# An antibody Fv designed against nascent polypeptide-associated complex protein

The target is the nascent polypeptide-associated complex protein of Aeropyrum pernix.

Target sequence: MLPVNPRDLEKMMRRLGIKVEQLSADEARIVLGSGETMVFRSPTVIVMRAKGQPPMVYLVGDYTVEKPREETAAEITEEDVALVAEQAGVSMEEARKALEESGGDIAEAILRLKGEE

Starting Fv, with VH and VL each numbered sequentially: VH: EVQLLESGGGLVQPGGSLRLSCAASGFTFSNYDMSWVRQAPGKGLEWVSSIKPDGGTTYYADSVKGRFTISRDNSKNTLYLQMNSLRAEDTAVYYCARESRRSRYNGRNMDVWGQGTTVTVSS VL: QAVLTQPASLSASPGASASLTCTLRSGISVGDEIIYWYQQKPGSPPQYLLRYLTEILKQQGSGVPSRFSGSKDASANAGILLISGLQSEDEADYYCMIIKKKLSVFGGGTKLTVL

Predicted structure:
């Protein structure tokens, strides 16, 4: 899908009504939901803009993955509480208390509730 | 960079004492549970002790209870293991380990380890 | 009787899969335990791989390749570490662990040889 030549890509996308722009970058970083970071060294960065659409960015190049420097505590959500309540067969209130005592660890919260019965 | 560095190992006679230290850097030490895990020569891993962030709650394996004391000084980012009444079977490499903070994805896994310090208990 | 039992050794070919077992003693049901797995290469400290309770309640260690996965065999009362697409760098000792009443307990370890 991705052309190799930026000028050919621009011509093809322009016929489709898509603006293409190539940017120079020394580094690009993508912080993942896990907390890990994808690090691209000297990537090719291509920005595509179509009318009525959000811009799209393509990163082309090798990358490495860096671990987070320090873990963050998860925020307890209503979805987490519902999952614990369903899996352990308890009320939402009991599930929330178990999750709070487990620091947000769903697996531990479920096992704690099952072991009490 | 997150690092743990153990020290204080050495040769000691049965009945003797040693104090191990583990210097922590690269993270907020006072937020984490910490553990000691040992490995006798040619043997598997054996958990020894754990301590909660505030230092007020400690846990010990039955094999060391009453002889070893885990402690921490959060102002110095340092974990300690005081080992008394040492026996030949205490001979091992002693690892300092950080437990992950409890969260949706993590709980009680030892995600950072030091290189270990060697304790030899021999007549 | 040991709390966790692992075979002492296992051999498998590059590109194949290895299935490492961690059997819980009678009186402890594998369904009621989070099974933690660690890898240790010669001369190095252990490294966390993953933990497994169920398929929806599992967690991969940071940077651990997806070819490492956990499961359970309820009929054998065992946790399973599956390593697919074996590489020479996977040659190591592998330890399972559970946490029971605040106390961590390791298995005896399995030495995996990739031939």
């Amino acid at each position: 899908m991705l052309p190799v030549n930026p000028r050919d890509l621009e011509k093809m996308m322009r016929r489709l009504g898509i603006k293409v722009e190539q940017l120079s970058a020394d580094e690009a970083r993508i912080v993942l939901g896990s907390g890990e970071t994808m690090v691209f060294r000297s990537p090719t960065v291509i920005v595509m803009r179509a009318k009525g659409q959000p811009p799209m960015v393509y990163l082309v190049g090798d990358y490495t993955v860096e671990k987070p420097r320090e873990e963050t505590a998860a925020e307890i959500t209503e979805e987490d509480v519902a999952l614990v309540a369903e899996q352990a067969g308890v009320s939402m209130e009991e599930a929330r208390k178990a999750l709070e005592e487990s620091g947000g660890d769903i697996a531990e919260a479920i096992l704690r509730l099952k072991g009490e019965e | 960079e997150v690092q743990l560095l153990e020290s204080g190992g050495g040769l000691v006679q049965p009945g003797g004492s040693l104090r191990l230290s583990c210097a922590a850097s690269g993270f907020t030490f006072s937020n984490y549970d910490m553990s000691w895990v040992r490995q006798a020569p040619g043997k598997g891993l054996e958990w020894v002790s754990s301590i909660k962030p505030d230092g007020g709650t400690t846990y010990y394996a039955d094999s060391v209870k009453g002889r070893f004391t885990i402690s921490r000084d959060n102002s110095k980012n340092t974990l300690y293991l005081q080992m008394n009444s040492l026996r030949a079977e205490d001979t091992a490499v002693y690892y300092c380990a950080r437990e992950s903070r409890r969260s949706r994805y993590n709980g009680r896994n030892m995600d950072v380890w030091g290189q270990g310090t060697t304790v030899t208990v021999s007549s | 009787q040991a709390v966790l039992t692992q075979p002492a050794s296992l051999s498998a070919s590059p590109g194949a899969s290895a299935s490492l077992t961690c059997t819980l003693r009678s009186g402890i049901s594998v369904g009621d335990e989070i099974i933690y797995w660690y890898q240790q290469k010669p001369g190095s400290p252990p490294q966390y791989l993953l933990r497994y309770l169920t398929e929806i309640l599992k967690q991969q260690g940071s940077g651990v390749p997806s070819r490492f996965s956990g499961s359970k065999d309820a009929s054998a009362n065992a946790g399973i570490l599956l390593i697919s697409g074996l590489q020479s760098e996977d040659e190591a000792d592998y330890y399972c662990m559970i946490i029971k009443k605040k106390l961590s307990v390791f298995g005896g370890g399995t030495k995996l040889t990739v031939l």

All structures and binding outcomes described here come from computation, and none has been measured.

## The VL face and the target helix

The first step, VH Asp111Asn/VL Ile34Asp/VL Leu53Val, gives a poorer predicted binder than its parent, the starting design. In the parent, VL Ile34 (CDR-L1) and VL Leu53 (CDR-L2) rest against Ala107 and Leu111 of a target helix. The mutant cannot be placed reliably, so its contacts are unknown. Bringing a carboxylate and a shorter side chain to this nonpolar patch may outweigh any relief from neutralizing VH Asp111 (CDR-H3) near target Glu71.

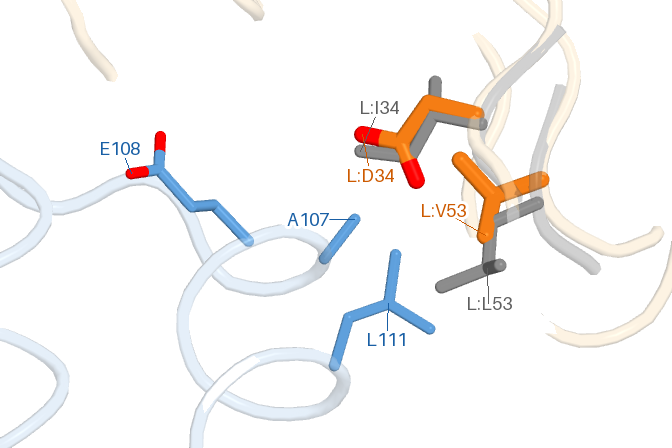
VL Ile34Asp/VL Leu53Val beside target Ala107, Glu108 and Leu111, with old side chains gray, new ones orange and target residues blue. Here and below, any dashes link polar atoms that lie close in one sampled model; the text follows the consensus of the predictions, so the two can differ.

The second step, VH Arg101Asn/VL Arg51Val, is disfavored by the calculation. In the parent, VL Arg51 in the framework forms a salt bridge with target Asp105, and VH Arg101 in CDR-H3 hydrogen bonds to target Glu71 through its backbone. No dependable mutant pose emerges. Asparagine could in principle keep a backbone bond, whereas valine cannot form a salt bridge, which makes the VL mutation a plausible cause.

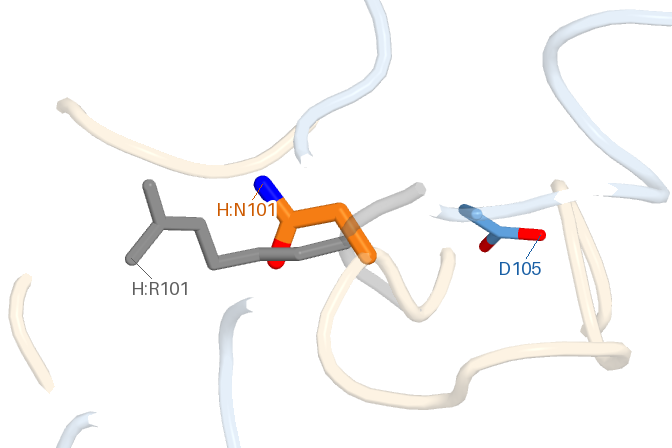
VH Arg101Asn and target Asp105, with the parent superposed on the new pose.

## CDR-H3 and the neighboring loops

With VH Ser100Lys/VH Arg102His/VL Glu33Ile, the third step, the modelled interface deteriorates. In the parent, VH Arg102 lies against target Ser102 and Gly103 and pairs with target Glu108, although target Arg112 is close by. VH Ser100 and VL Glu33 only graze the surface. The mutant's placement is uncertain, but histidine, shorter and mostly neutral, is probably a poor substitute in that ion pair.

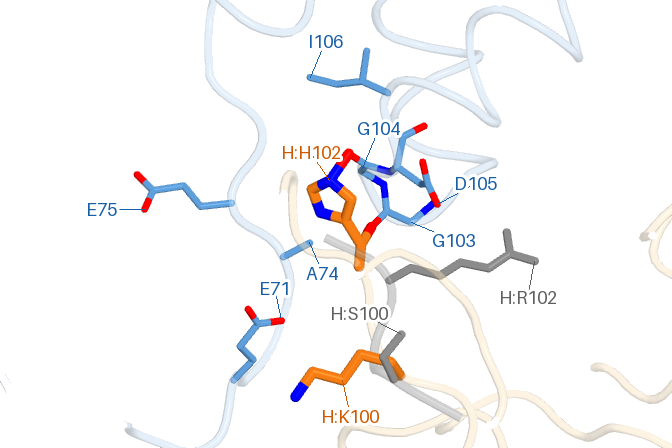
VH Ser100Lys/VH Arg102His with target Glu71, Ala74, Glu75 and Gly103 to Ile106.

The fourth step, VH Phe27His/VH Asn106Lys, is predicted to destabilize the complex, and the starting design remains the parent. VH Phe27 in CDR-H1 makes marginal contact with target Glu70, while VH Asn106 in CDR-H3 hydrogen bonds to target Glu71. A lysine might seem suited to this acidic loop, yet the mutant finds no well-defined position. Loss of the asparagine's bond is one possible reason.

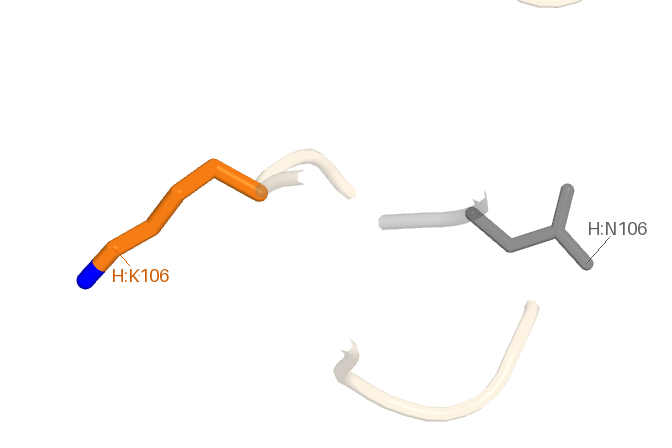
VH Asn106Lys with the parent superposed on the new pose and no target residue near enough to draw.

The fifth step, VH Ser103Asn/VL Glu33His/VL Thr54Ile, yields a better predicted binder, which becomes the parent. Where VH Ser103 only brushes the target's loops, the asparagine sits against target Ala74 and makes a backbone-to-backbone hydrogen bond with target Asp105. VL Thr54 in CDR-L2 has no lasting contact, but the larger, nonpolar isoleucine reaches target Gln87. VL His33, like the glutamate before it, scarcely meets target Leu111.

Unchanged neighbors also gain contacts: VH Arg102 with target Asp105, VL Leu53 with target Ile110, and VL Ile56 with target Leu83. Both CDR-H3 and CDR-L2 seem to seat more closely, though no single mutation can be credited.

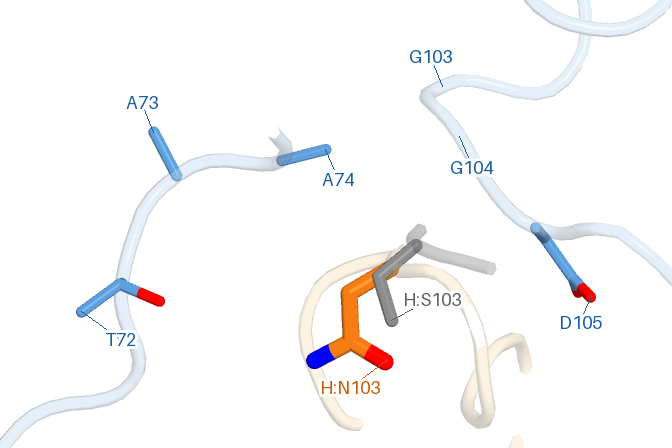
VH Ser103Asn with target Thr72 to Ala74 and Gly103 to Asp105.

The sixth step, VH Arg102Ser/VL Asp32Val/VL Ile99Tyr, is strongly disfavored. Serine cannot reproduce the salt bridge from VH Arg102 to target Glu108, and offers less surface to target Gly103 and Asp105. VL Asp32 (CDR-L1) touches the like-charged target Glu116, and VL Ile99 (CDR-L3) skims target Glu117. The mutant has no trustworthy pose, but the result, like that of the third step, suggests that the arginine matters.

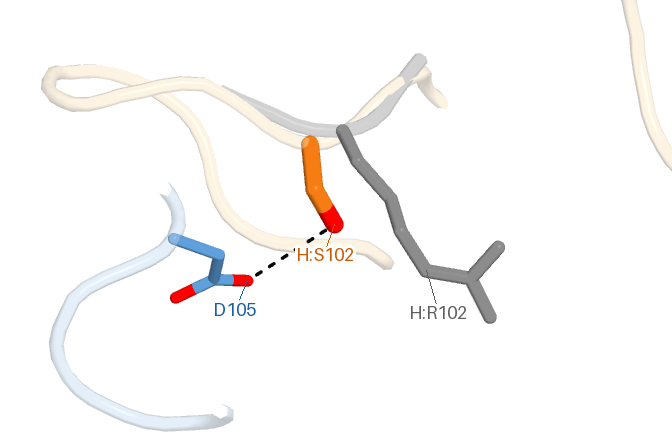
VH Arg102Ser and target Asp105, with the parent overlaid on the new pose.

In the seventh step, VH Thr28Arg/VH Arg104His/VL Ile34Asn produces a far poorer predicted binder. The parent's VH Arg104 forms a salt bridge with target Asp80, lies along target Ile106 and shares a backbone hydrogen bond with target Gly104. VL Ile34 covers target Ala107 and Leu111, while VH Thr28 hardly reaches target Glu70. The new contacts cannot be assigned. Histidine probably forfeits the ion pair, and asparagine, like aspartate earlier, brings a polar group to a hydrophobic patch.

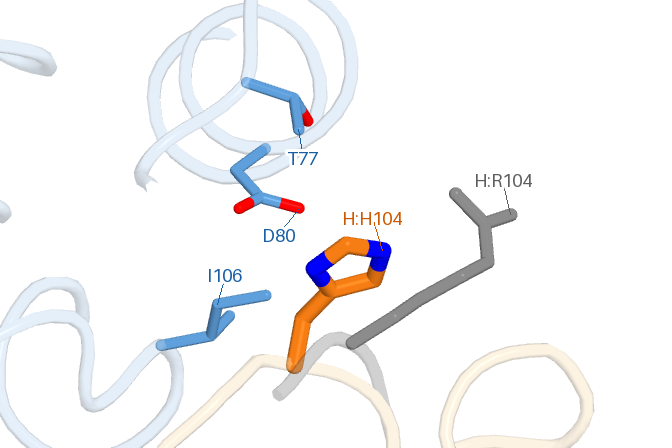
VH Arg104His with target Thr77, Asp80 and Ile106, the parent overlaid on the new pose.

The eighth step, VH Asn103Ser/VL His33Lys/VL Ile54Thr, makes the modelled interface deteriorate sharply. It reverses the two mutations of the fifth step that reach target Ala74, Asp105 and Gln87, and puts lysine at a position on the fringe of target Leu111. No reliable pose results. This supports a role for VH Asn103, VL Ile54 or both, although the lysine could itself be harmful.

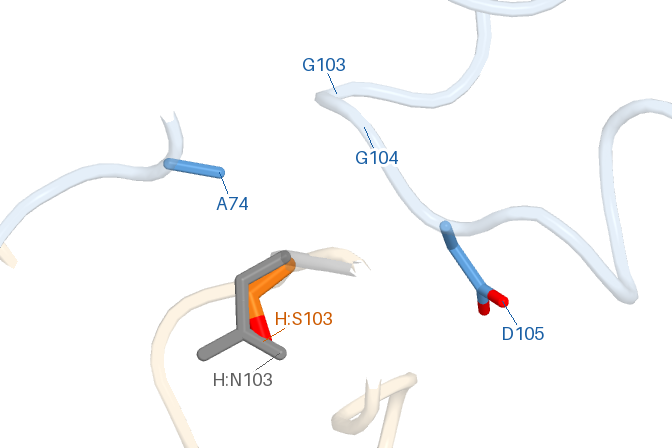
VH Asn103Ser with target Ala74, Gly103, Gly104 and Asp105.

VH Tyr32Asn/VH Asn103Ser/VH Gly107Ser, the ninth step, is predicted to destabilize the complex greatly. It removes the tyrosine that hydrogen bonds to target Glu70 and the asparagine that engages target Ala74 and Asp105. It also adds a side chain where glycine just meets target Asp105. The mutant's geometry is unresolved. A second large loss involving VH Asn103Ser points toward the asparagine without isolating it.

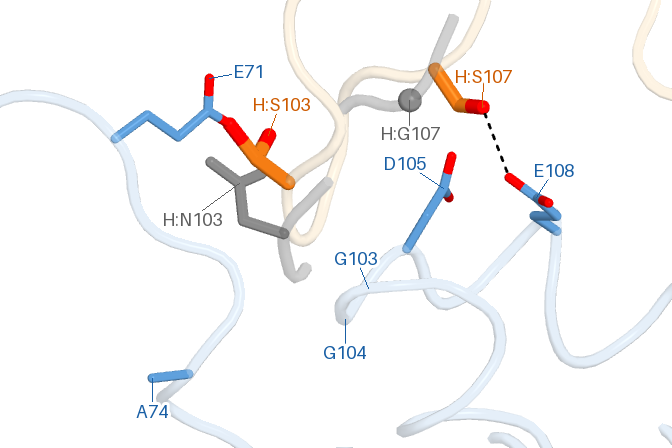
VH Asn103Ser/VH Gly107Ser with target Glu71, Ala74, Gly103 to Asp105 and Glu108.

The tenth step, VH Asn106Glu/VL Leu53Arg/VL Lys102Glu, is heavily disfavored, so the design from the fifth step remains the parent. There, VH Asn106 hydrogen bonds to target Lys67, VL Leu53 nestles among target Ala107, Ile110 and Leu111, and VL Lys102 (CDR-L3) pairs with target Glu117. The mutant cannot be positioned with confidence. Likely costs are a charge on the nonpolar helix face and a salt bridge turned into a repulsion.

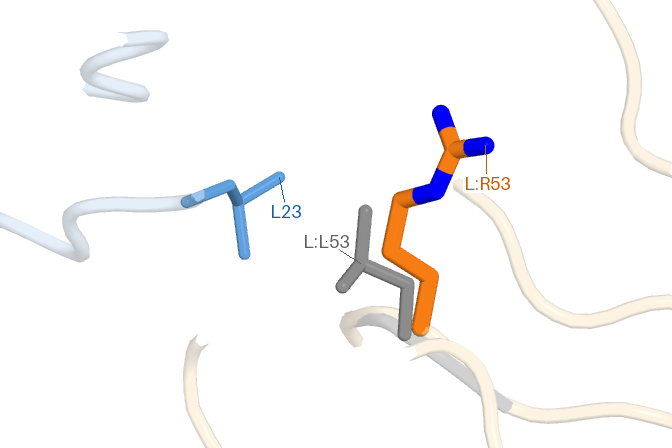
VL Leu53Arg and target Leu23, with the parent superposed on the new pose.

## CDR-H1 and the periphery

In the eleventh step, VH Tyr32His/VL Ser29Asn, the modelled interface improves, and both mutations are carried forward. The pose shifts, and VH His32 lies against target Glu71 where the tyrosine hydrogen bonds to target Glu70. VH Arg98 gains a salt bridge with target Glu71, VH Ser100 meets target Glu70, and VH Asp111 no longer sits near the like charge of target Glu71. In exchange, VH Arg101 loses its backbone bond and VH Arg102 its contact with target Asp105.

Better charge pairing around the acidic loop may explain the gain. VL position 29 has no persistent contact before or after, but an indirect contribution is possible.

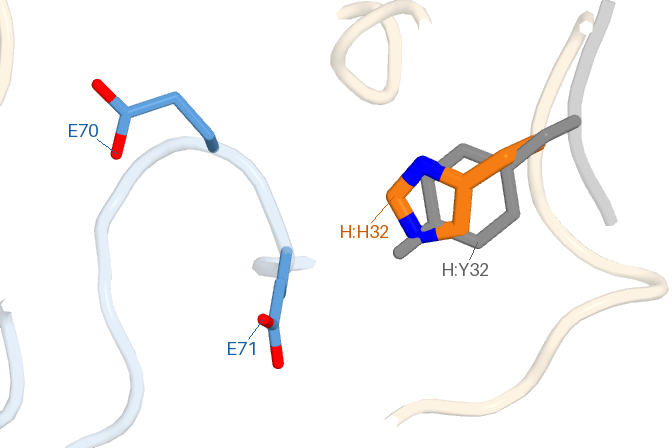
VH Tyr32His with target Glu70 and Glu71.

The twelfth step, VH Glu99Thr/VH Arg108Gly/VL Glu55Asp, is predicted to stabilize the complex and supplies the new parent. None of these CDR-H3 and CDR-L2 residues, old or new, stays in touch with the target. Elsewhere, VH Arg102 settles against target Ser102 and gains hydrogen bonds to the backbone of target Glu101 and Ser102, while VH His32 and VH Arg98 let go of target Glu71. A change in the shape of CDR-H3 may be responsible, since direct contacts of the mutated residues explain nothing.

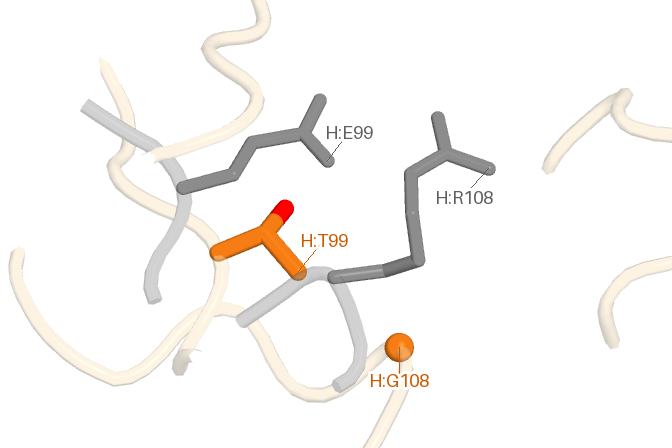
VH Glu99Thr/VH Arg108Gly, with no target residue near enough to draw.

The thirteenth step, VH Thr28Arg/VH His32Glu/VH Gly107His, gives a much poorer predicted binder. In the parent, VH Thr28 hydrogen bonds to target Glu70, VH His32 has no stable contact, and VH Gly107 lightly meets target Asp105. Without a credible mutant pose, the reasons are conjectural. Glutamate may be repelled by the acidic loop, and histidine, like serine earlier, may disturb a conformation that glycine permits.

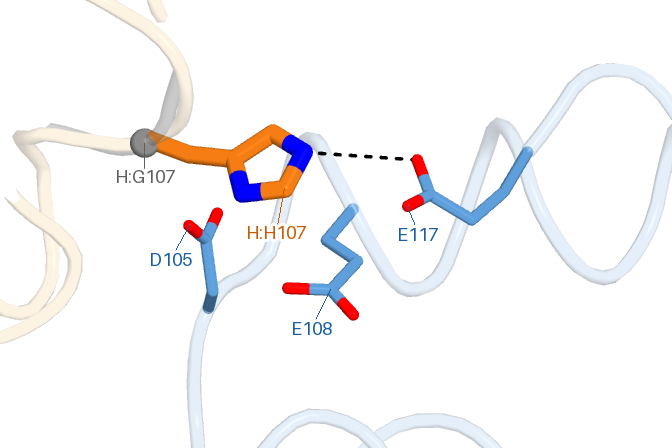
VH Gly107His with target Asp105, Glu108 and Glu117, the parent overlaid on the new pose.

## Where VH and VL share the helix

The fourteenth step, VH Arg102Asn/VL Asp32Tyr/VL Leu53Lys, is strongly disfavored by the calculation, and the parent is retained. Asparagine lacks the charge and reach with which VH Arg102 engages target Glu108 and the nearby backbone. Lysine brings a charge to where VL Leu53 covers target Ala107, Ile110 and Leu111. The mutant's contacts are undetermined, but these costs plausibly exceed any benefit of removing VL Asp32 from beside target Glu116.

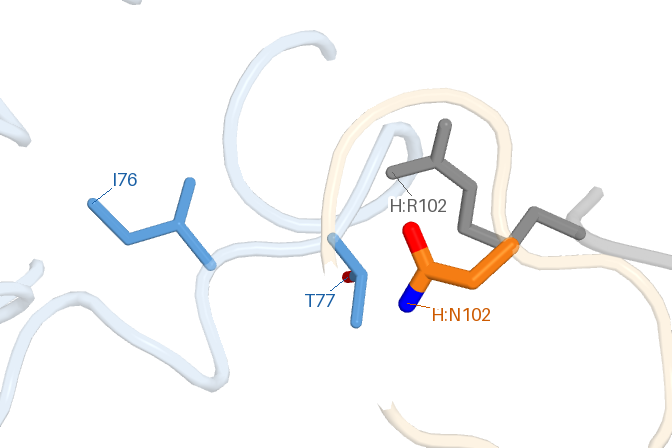
VH Arg102Asn with target Ile76 and Thr77, the parent superposed on the new pose.

## The interface as a whole

The best design is that of the twelfth step. It carries VH Tyr32His/Glu99Thr/Ser103Asn/Arg108Gly and VL Ser29Asn/Glu33His/Thr54Ile/Glu55Asp. It is a far better predicted binder than the starting Fv, and its interface is modelled with moderate confidence.

Final Fv: VH: EVQLLESGGGLVQPGGSLRLSCAASGFTFSNHDMSWVRQAPGKGLEWVSSIKPDGGTTYYADSVKGRFTISRDNSKNTLYLQMNSLRAEDTAVYYCARTSRRNRYNGGNMDVWGQGTTVTVSS VL: QAVLTQPASLSASPGASASLTCTLRSGINVGDHIIYWYQQKPGSPPQYLLRYLIDILKQQGSGVPSRFSGSKDASANAGILLISGLQSEDEADYYCMIIKKKLSVFGGGTKLTVL

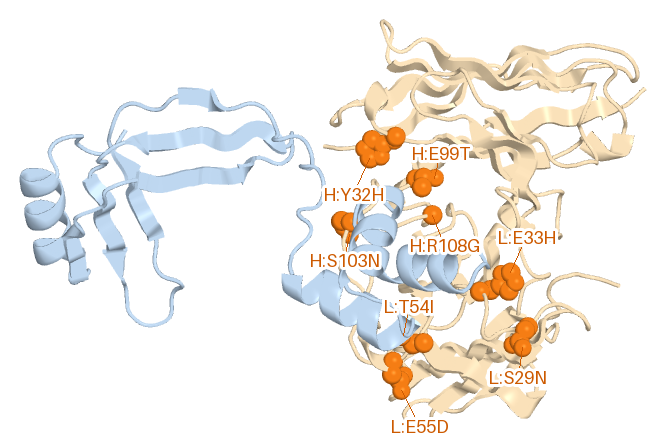
The whole final complex, with the target pale blue, the binder pale orange and side chains that differ from the start as orange spheres.

The predictions favor a binder that combines charge pairing with hydrophobic cover, although every step changes several residues and each position's role is therefore inferred. Long cationic side chains at VH Arg102, VH Arg104 and VL Arg51 pair with target Glu108, Asp80 and Asp105, respectively. VH Asn103 and VH Arg104 hold the target's backbone from Gly104 to Ile106, and the small, polar VH Thr28 bonds to target Glu70. Aliphatic side chains at VL Ile34, Leu53 and Leu57 cover target Ile106, Ala107, Ile110 and Leu111, while VL Ile54 and Ile56 extend the patch to target Gln87 and Leu83.

The calculation disfavors designs that shorten those arginines, put polar or charged groups at VL 34 or 53, return VH 103 to serine, or enlarge VH Gly107 or VH Thr28. It favors those that keep the central arginines and hydrophobic residues and make their changes in the loop positions around them.